# An antibody Fv against a Nocardia DUF397 protein

A loop tyrosine, contacted by all three heavy-chain CDRs, is the most distinctive residue of this site on a DUF397 domain-containing protein from Nocardia. All structures and mutational effects described here come from computation rather than experiment.

Target sequence: MIAPPLVWRTSSYSGNTGGNCVEVASDGAHVFIRDSKYRREPSNDPSAEPVITLTPDQWDNFVKVALNRSKGPTEPAIEIDPAAHVELRAAGGPTLRFTPQEWEAFTAGATGGEFDSEILAA

Starting Fv: VH: DVKLVESGGGLVKLGGSLKLSCAASGFDFSDSVMSWVRQTPEKRLELVATIYDDASNTYHPDTMKGRFTISRDNAKNTLYLQMSSLKSEDTALYYCARTDILEGLALAYWGQGTTLTVSS VL: DVVMTQTPLSLPVSLGDPASISCRSSQSLLSIYGIPLLHWYLQKPGQSPKLLIYKDSERASGVPDKFSGSGSGTDFTLKISRVEAEDQGVYFCSQNFRRLVTFGGGTKLEIK

This is the structural model for those sequences.
């Protein structure tokens, strides 16, 4: 049986939605994170697109830490560099990098409930 | 200073149509999230619609769907509300408001409002 | 939909006395991420609403510290430590869950 395609969601607060944003999807068993910028570069191989895969529990903890509602380690790890870019570093997997504006849009959407598991599974 | 000025209100017959405008200044309108909120004669506040900085991204509560269309013209720094099939319960003071994403997605700035009266 | 219920509807207060306004939501406003999207507005006579408190307890810019918010999940309280004439008006609580903004019915605060 062919699994249904993932529905990728972005924050309603992404300023340039023709542009660069955090994308999130779920198949009910896992939550997936990717970077829209990868697909904007025509030379990138679509079959090699970096995707971070999380369990629902990892996702919940990651978002709580991203919103400063909890402390401690996350999967993916969240690192902020001196230029205020945010890197999401998956253990044994890809690293995604976002500007402060892209990250703020994501956290605003998450704050508003746009990435709650009920919304993602629908 | 953020300034929001609504206009276009007036007296309209049942079933009629009207378009409200909100002139914005003092901020980067094209990167803003804007809403229309109405206050009924009973003083209750109700969200009418929200439009995001991607103008194709809009939200209408279920009670408002189908009759009201929010839009924006970023070149003119103007927010619009097209209303049709007007009913008596649409009589209200209509406010233009701006969301502040740093203040919990609250409606941090409001205009002075423009009055719509729907008469039989 | 999230229904917001405010009490009391009318609150007469003596000048200089404290005041307390209650707001109850029909469902928890603490998402799984623990962010309370509960805000308070003051609409003074003849004016538009102004943001007073956001995220339950954070004062908006320029709001004096006599205003404080607190709450837990479904029950929220706005307190005014010493009421002055300029505090008169209608206080609204609101929430914004998944882009839907809903408001309480308002509490009219008056000096008696």
């Amino acid at each position: 049986m062919i699994a249904p395609p993932l529905v990728w969601r972005t924050s309603s607060y992404s300023g340039n939605t023709g542009g660069n944003c955090v994308e999130v999807a779920s198949d009910g068993a896992h939550v997936f994170i990717r970077d829209s910028k990868y697909r904007r570069e025509p030379s990138n191989d679509p079959s090699a697109e970096p995707v971070i895969t999380l369990t629902p529990d990892q996702w919940d903890n990651f978002v709580k830490v991203a919103l400063n509602r909890s402390k401690g380690p996350t999967e993916p790890a969240i690192e902020i560099d001196p230029a205020a870019h945010v890197e999401l570093r998956a253990a044994g997997g890809p690293t995604l990098r976002f500007t402060p504006q892209e990250w703020e849009a994501f956290t605003a959407g998450a704050t508003g409930g746009e990435f709650d598991s009920e919304i993602l599974a629908a | 200073d953020v300034k929001l000025v609504e206009s276009g209100g007036g007296l309209v017959k049942l079933g009629g149509s009207l378009k409200l405008s909100c002139a914005a200044s003092g901020f980067d309108f094209s990167d803003s999230v804007m809403s229309w909120v109405r206050q009924t004669p009973e003083k209750r506040l109700e969200l009418v619609a929200t439009i995001y900085d991607d103008a194709s991204n809009t939200y209408h509560p279920d009670t408002m769907k189908g009759r009201f269309t929010i839009s924006r013209d970023n070149a003119k720094n103007t927010l619009y509300l097209q209303m049709s099939s007007l009913k008596s319960e649409d009589t209200a003071l209509y406010y233009c408001a701006r969301t502040d994403i740093l203040e919990g997605l609250a409606l941090a700035y409001w205009g002075q409002g423009t009055t719509l009266t729907v008469s039989s | 939909d999230v229904v917001m219920t405010q009490t009391p509807l009318s609150l007469p207060v003596s000048l200089g006395d404290p005041a307390s306004i209650s707001c109850r939501s029909s469902q928890s406003l603490l998402s799984i991420y623990g962010i309370p999207l509960l805000h308070w507005y003051l609409q003074k006579p003849g004016q538009s609403p102004k943001l007073l408190i956001y995220k339950d307890s954070e004062r908006a810019s320029g709001v004096p510290d006599k205003f404080s918010g607190s709450g837990s999940g479904t029950d929220f309280t706005l307190k005014i430590s010493r009421v002055e004439a300029e505090d008169q008006g209608v206080y609204f609580c609101s929430q914004n869950f998944r882009r839907l903004v809903t408001f309480g019915g308002g509490t009219k605060l008056e000096i008696k």

Numbering is sequential along each chain. Antibody residues are marked heavy or light, and unmarked residues belong to the target. At the start, heavy V33, Y52, I101 and L105 gather around the tyrosine, Y13. CDR-L1 lies against the helix bearing V63, K64 and L67, while CDR-L3 reaches the acidic D116 and E118. Each trial is compared with the parent, the best design so far.

## The Y13 loop and the surface around D116

Trial 1 combines heavy V33T with light I32D, and the modelled interface improves greatly. Heavy T33 rests against Y13 as the valine did. Light I32 only grazed the target, whereas the aspartate hydrogen-bonds to the side chain and backbone of S117 and, through its own backbone, to D116. These bonds plausibly outweigh the repulsion from D116. Elsewhere, heavy D31 gains a hydrogen bond to N16 and heavy L105 reaches A108. Both mutations are carried forward.

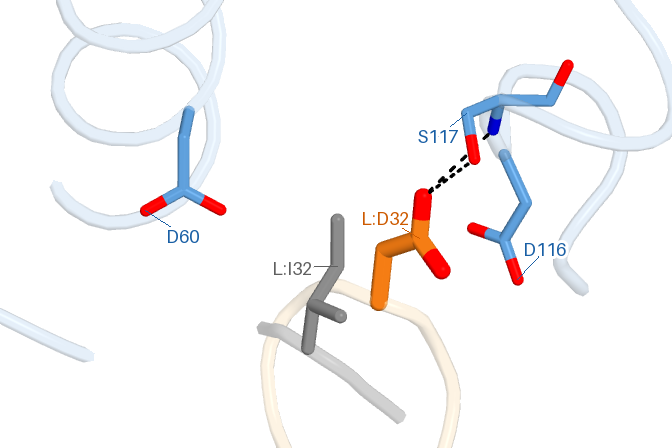
Light I32D beside D60, D116 and S117, with the old side chain gray, the new one orange and target residues blue. Here and below, any dashes link polar atoms that lie close in one sampled model; some don't hold up in repeat predictions, and the text doesn't count them.

With heavy D53I and light Y33K, trial 2 comes out far behind in the prediction. In the parent, heavy D53 hydrogen-bonds to the backbone of G15 and N16, and light Y33 lies on V63, K64 and L67. The variant cannot be placed reliably, so its contacts are unknown, although lysine seems ill suited to a largely nonpolar patch beside K64.

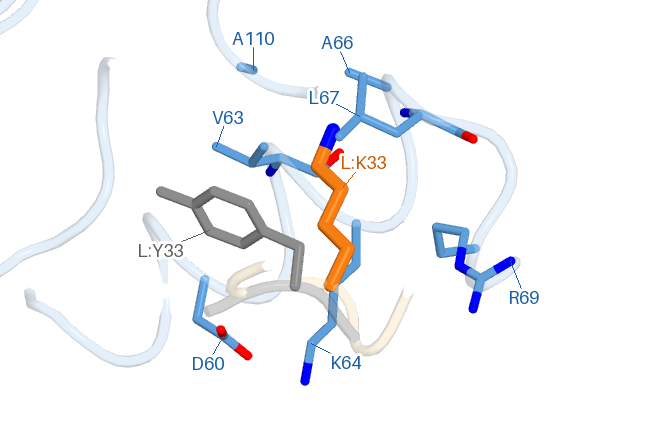
Light Y33K, overlaid on the parent's pose, near V63, K64 and L67.

In trial 3, heavy N57Y and light D32Y are predicted to diminish binding sharply. They replace the side chains that hydrogen-bond to the S12 backbone and to S117, respectively. No dependable pose emerges to show what either ring does instead.

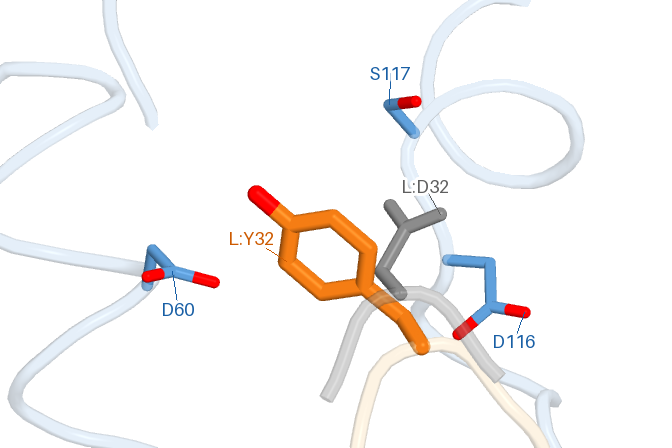
Light D32Y with D60, D116 and S117.

Trial 4 pairs light D32Y with heavy S30Q, and the modelled interface deteriorates. The tyrosine finds a hydrogen bond to D60 but gives up those to D116 and S117, and light L37 leaves G112. Heavy Q30 loses only the serine's faint contact with N16, so the light mutation is the likelier cause. The milder result also suggests that heavy N57Y added to the loss in trial 3.

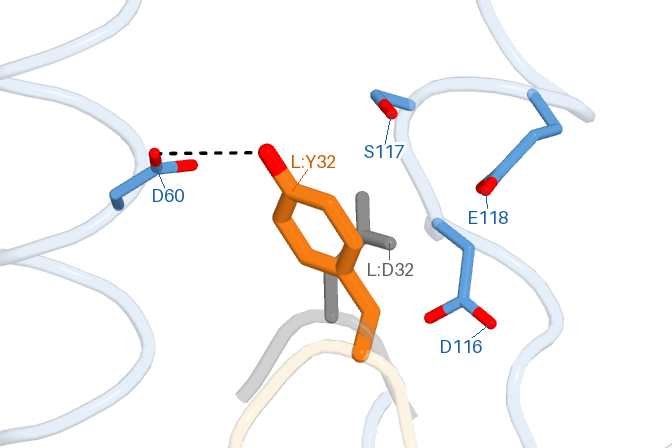
Light D32Y among D60, D116, S117 and E118.

Heavy S30K and the reversion heavy T33V, in trial 5, are predicted to be neutral, and the parent stands. Heavy position 30 still skims N16, and heavy position 33 still meets Y13. Since valine apparently serves as well as threonine, the gain in trial 1 probably came from light I32D.

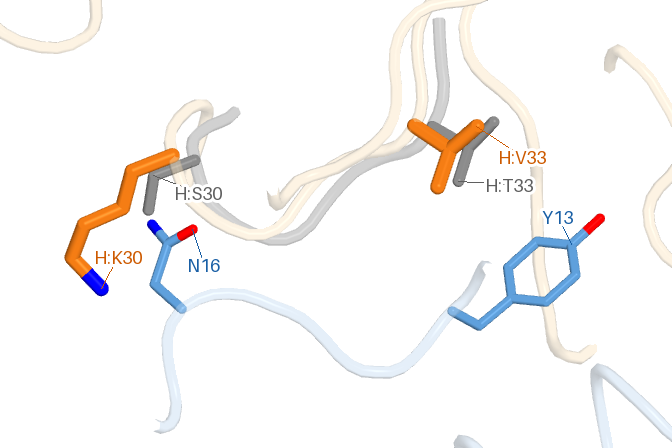
Heavy T33V and heavy S30K with Y13 and N16.

## The stretch from A108 to I119

Trial 6 introduces heavy L105I and light I35P and comes out behind in the prediction. Heavy L105 spans Y13, A108 and T111, but isoleucine, which branches closer to the backbone, keeps only Y13. Proline at light position 35 loses L67, and light Y33 shifts from L67 and F115 toward D60 and R69. Poorer nonpolar packing on either chain could be responsible.

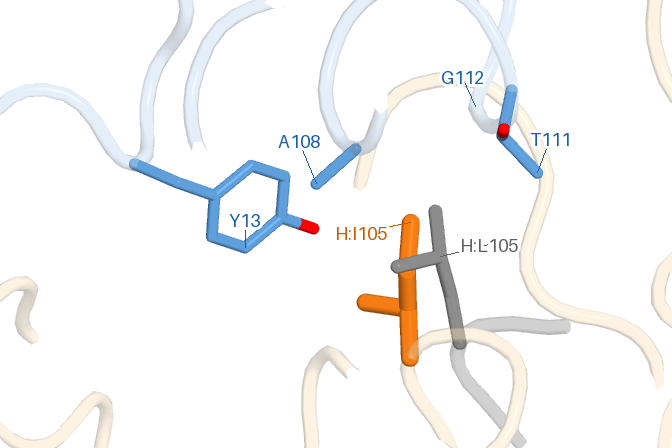
Heavy L105I with Y13, A108 and T111.

Heavy L105E, alone in trial 7, is predicted to be strongly deleterious. Glutamate still touches Y13 and A108 but loses T111, and the bond from heavy D31 to N16 disappears. The size of the effect probably reflects the cost of drawing a charge out of water into a position suited to hydrocarbon.

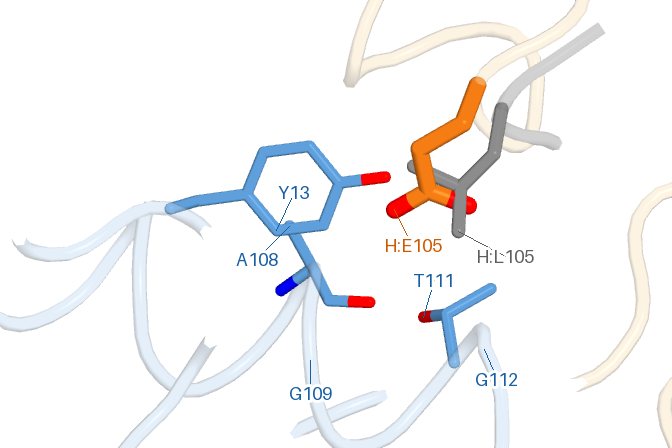
Heavy L105E near Y13, A108, G109 and T111.

In trial 8, light D32G and light R98G make the modelled interface deteriorate severely. The arginine forms salt bridges with D116 and E118, hydrogen-bonds to the backbone of G112 and G113, and leans on I119. Glycine retains only a trace of contact with G112. Light G32 keeps its backbone bond to D116 but loses S117. Heavy L102 gains contact with E104, apparently too little to offset these losses, whose separate costs are unknown.

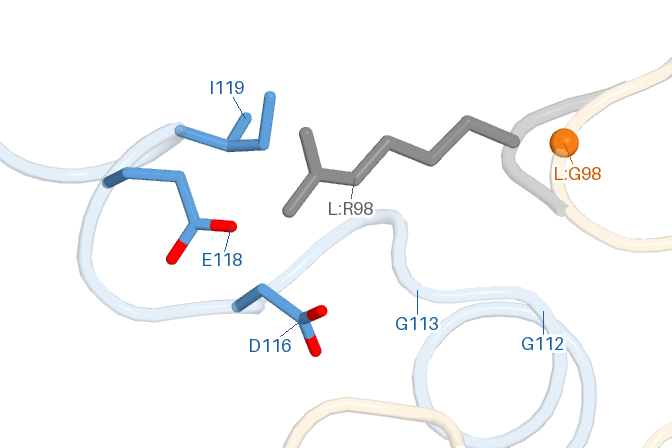
Light R98G with G112, G113, D116, E118 and I119.

## The helical surfaces under CDR-L1 and CDR-H3

Trial 9 makes the single mutation light Y33F, which is predicted to boost binding. Removing the hydroxyl ends the hydrogen bonds to W59 and the F115 backbone, yet the ring stays on V63, K64 and L67 and now packs against W59. Those bonds may not have repaid the cost of burying a polar group. This variant becomes the parent.

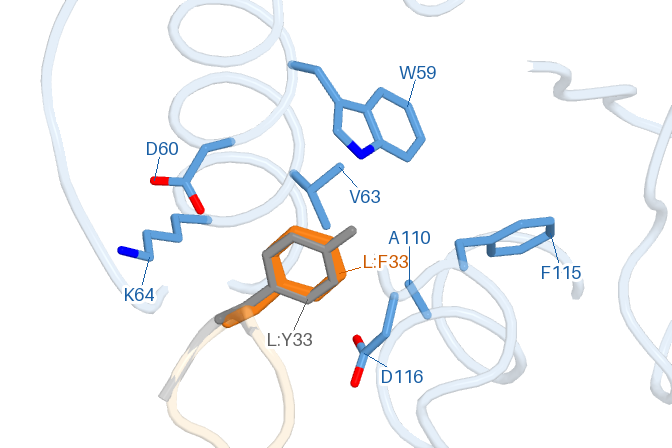
Light Y33F among W59, V63, K64 and F115.

Heavy I101V with light I35N leaves trial 10 behind in the prediction. The valine preserves contacts with Y13, E104 and A108. The asparagine hydrogen-bonds to R69 but surrenders L67 and T111, and light F33 also loses L67. As in trial 6, replacing light I35 coincides with thinner packing on this helix, a plausible cause.

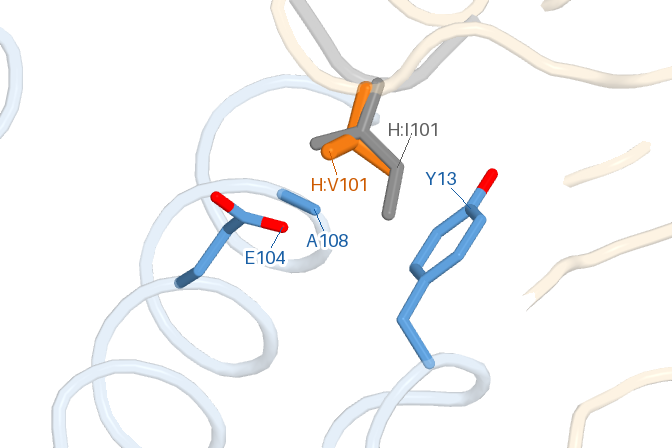
Heavy I101V with Y13, E104 and A108.

Trial 11, light F33K with light R98F, is predicted to be highly deleterious. The variant has no trustworthy pose. Chemically, it puts a charge where a ring covered V63 and L67, and a ring where a charge paired with D116 and E118, so either mismatch might suffice.

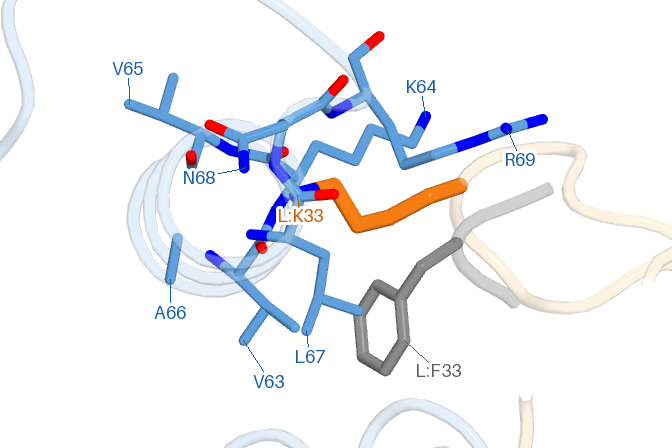
Light F33K, overlaid on the parent's pose, near V63, K64, L67 and R69.

Heavy L105W and light S31H put trial 12 far behind in the prediction. In the parent, heavy L105 fits among Y13, A108 and T111, while light S31 just brushes G113 and D116. Larger rings may crowd either spot, but the variant's placement is too uncertain to tell.

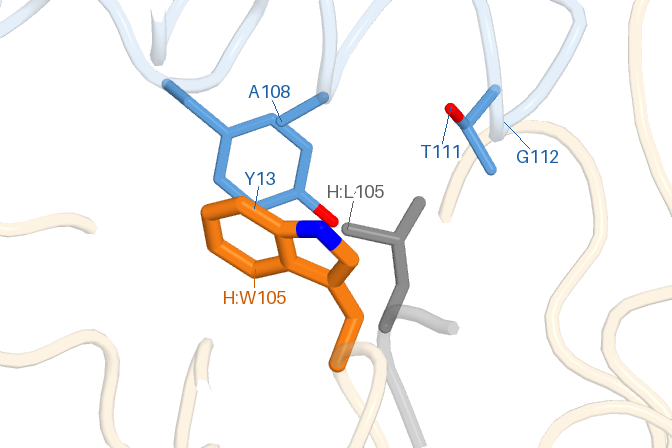
Heavy L105W with Y13, A108, T111 and G112.

Trial 13 couples heavy L105W with light I35T and is predicted to diminish binding greatly. Again no reliable pose is found. The shared tryptophan is the natural suspect, although threonine may also weaken the packing of light I35 against L67, R69 and T111.

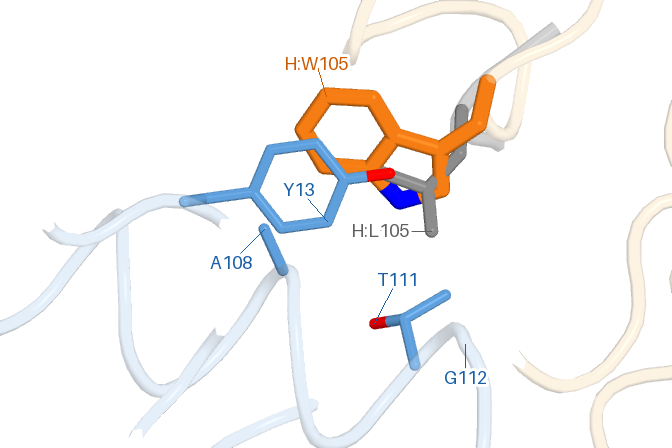
Heavy L105W beside Y13, A108 and T111.

With light S31V and light F33M in trial 14, the modelled interface deteriorates sharply. Valine settles against G113, but methionine abandons W59, V63, K64 and L67 and scarcely reaches R69. CDR-H3 also loses its contacts with A108 and T111. This suggests that the helix favors a rigid, flat ring over a flexible hydrophobic chain, though the valine may share the cost.

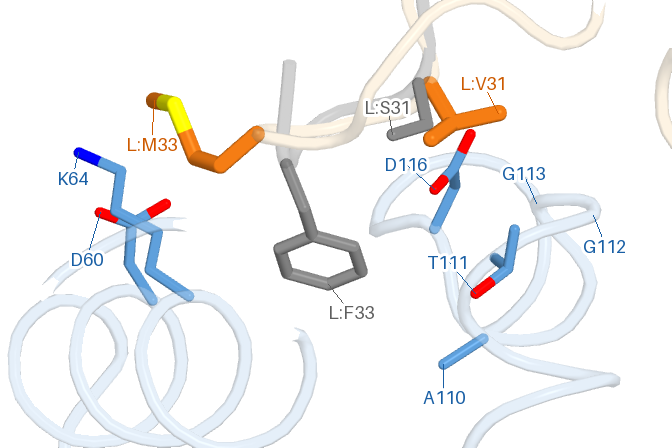
Light F33M and light S31V with D60, K64, A110, G113 and D116.

## The edges of the site near G15 and A110

Trial 15 combines heavy D53P with light S31N and comes out ahead in the prediction. Proline stays against G15 without the aspartate's hydrogen bond. Asparagine bonds to the backbone of A110 and T111, whereas serine hardly engaged the target. Meanwhile heavy L105 loses T111, light F33 loses W59 and light L37 loses G112. The new bonds, a stiffer CDR-H2, or both may outweigh these losses, and the two mutations pass into the parent.

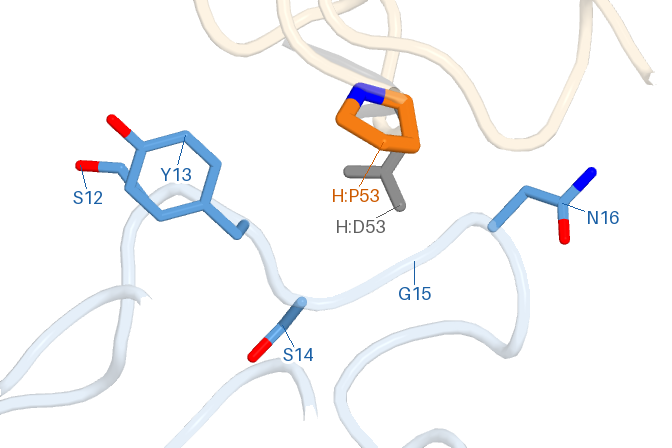
Heavy D53P along the target loop from S12 to N16.

In trial 16, heavy D31E and heavy L102S are predicted to be neutral and are not retained. The original residues make only marginal contact with N16 and E104, respectively, and their replacements make none that persists, as fits peripheral positions. Heavy L105 regains T111 while heavy I101 loses Y13.

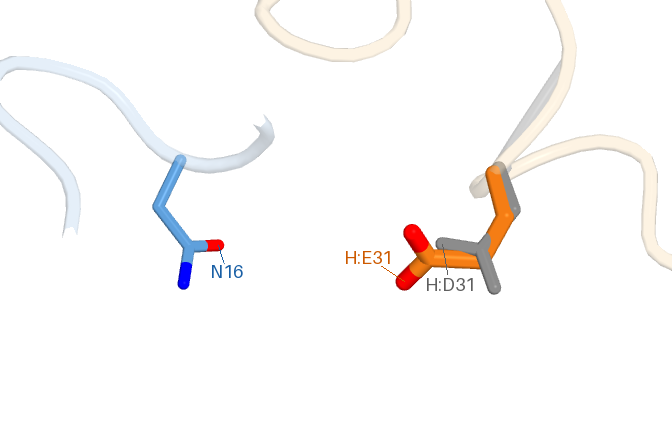
Heavy D31E with N16.

## The interface as a whole

The best design is that of trial 15, which carries heavy V33T and D53P with light S31N, I32D and Y33F. It comes out far ahead of the start in the prediction, and its interface is modelled with confidence.

Final Fv: VH: DVKLVESGGGLVKLGGSLKLSCAASGFDFSDSTMSWVRQTPEKRLELVATIYPDASNTYHPDTMKGRFTISRDNAKNTLYLQMSSLKSEDTALYYCARTDILEGLALAYWGQGTTLTVSS VL: DVVMTQTPLSLPVSLGDPASISCRSSQSLLNDFGIPLLHWYLQKPGQSPKLLIYKDSERASGVPDKFSGSGSGTDFTLKISRVEAEDQGVYFCSQNFRRLVTFGGGTKLEIK

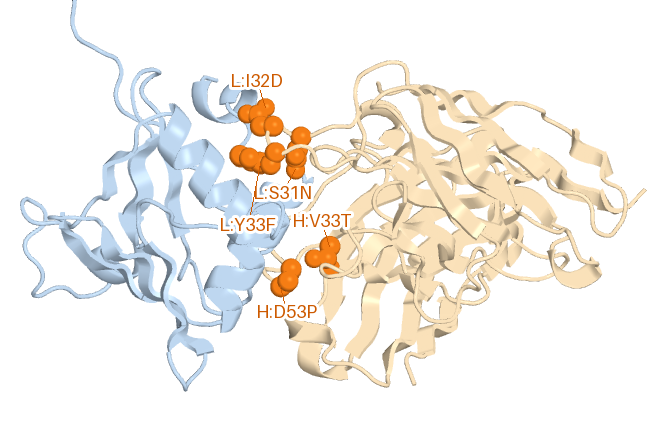
The final complex, with the target pale blue, the antibody pale orange and side chains that differ from the start as orange spheres.

The predictions favor two nonpolar patches bordered by well-placed polar groups. Around Y13, heavy Y52, I101 and L105 supply the packing, with leucine preferred at heavy position 105. On the helix bearing L67, they favor phenylalanine at light position 33 and isoleucine at light position 35. The favored polar contacts come from light R98 opposite D116 and E118, light D32 at S117, and probably heavy N57 at S12. Light N31, at the backbone of A110 and T111, is favored together with heavy P53. Heavy positions 30, 31 and 102 appear tolerant, and heavy position 33 accepts valine or threonine.

The clearest thing to avoid is a negative charge at heavy position 105. On the less direct evidence of paired mutations, the predictions also disfavor tryptophan there, lysine or methionine at light position 33, proline or polar residues at light position 35, tyrosine at light position 32 or heavy position 57, and removal of the arginine at light position 98.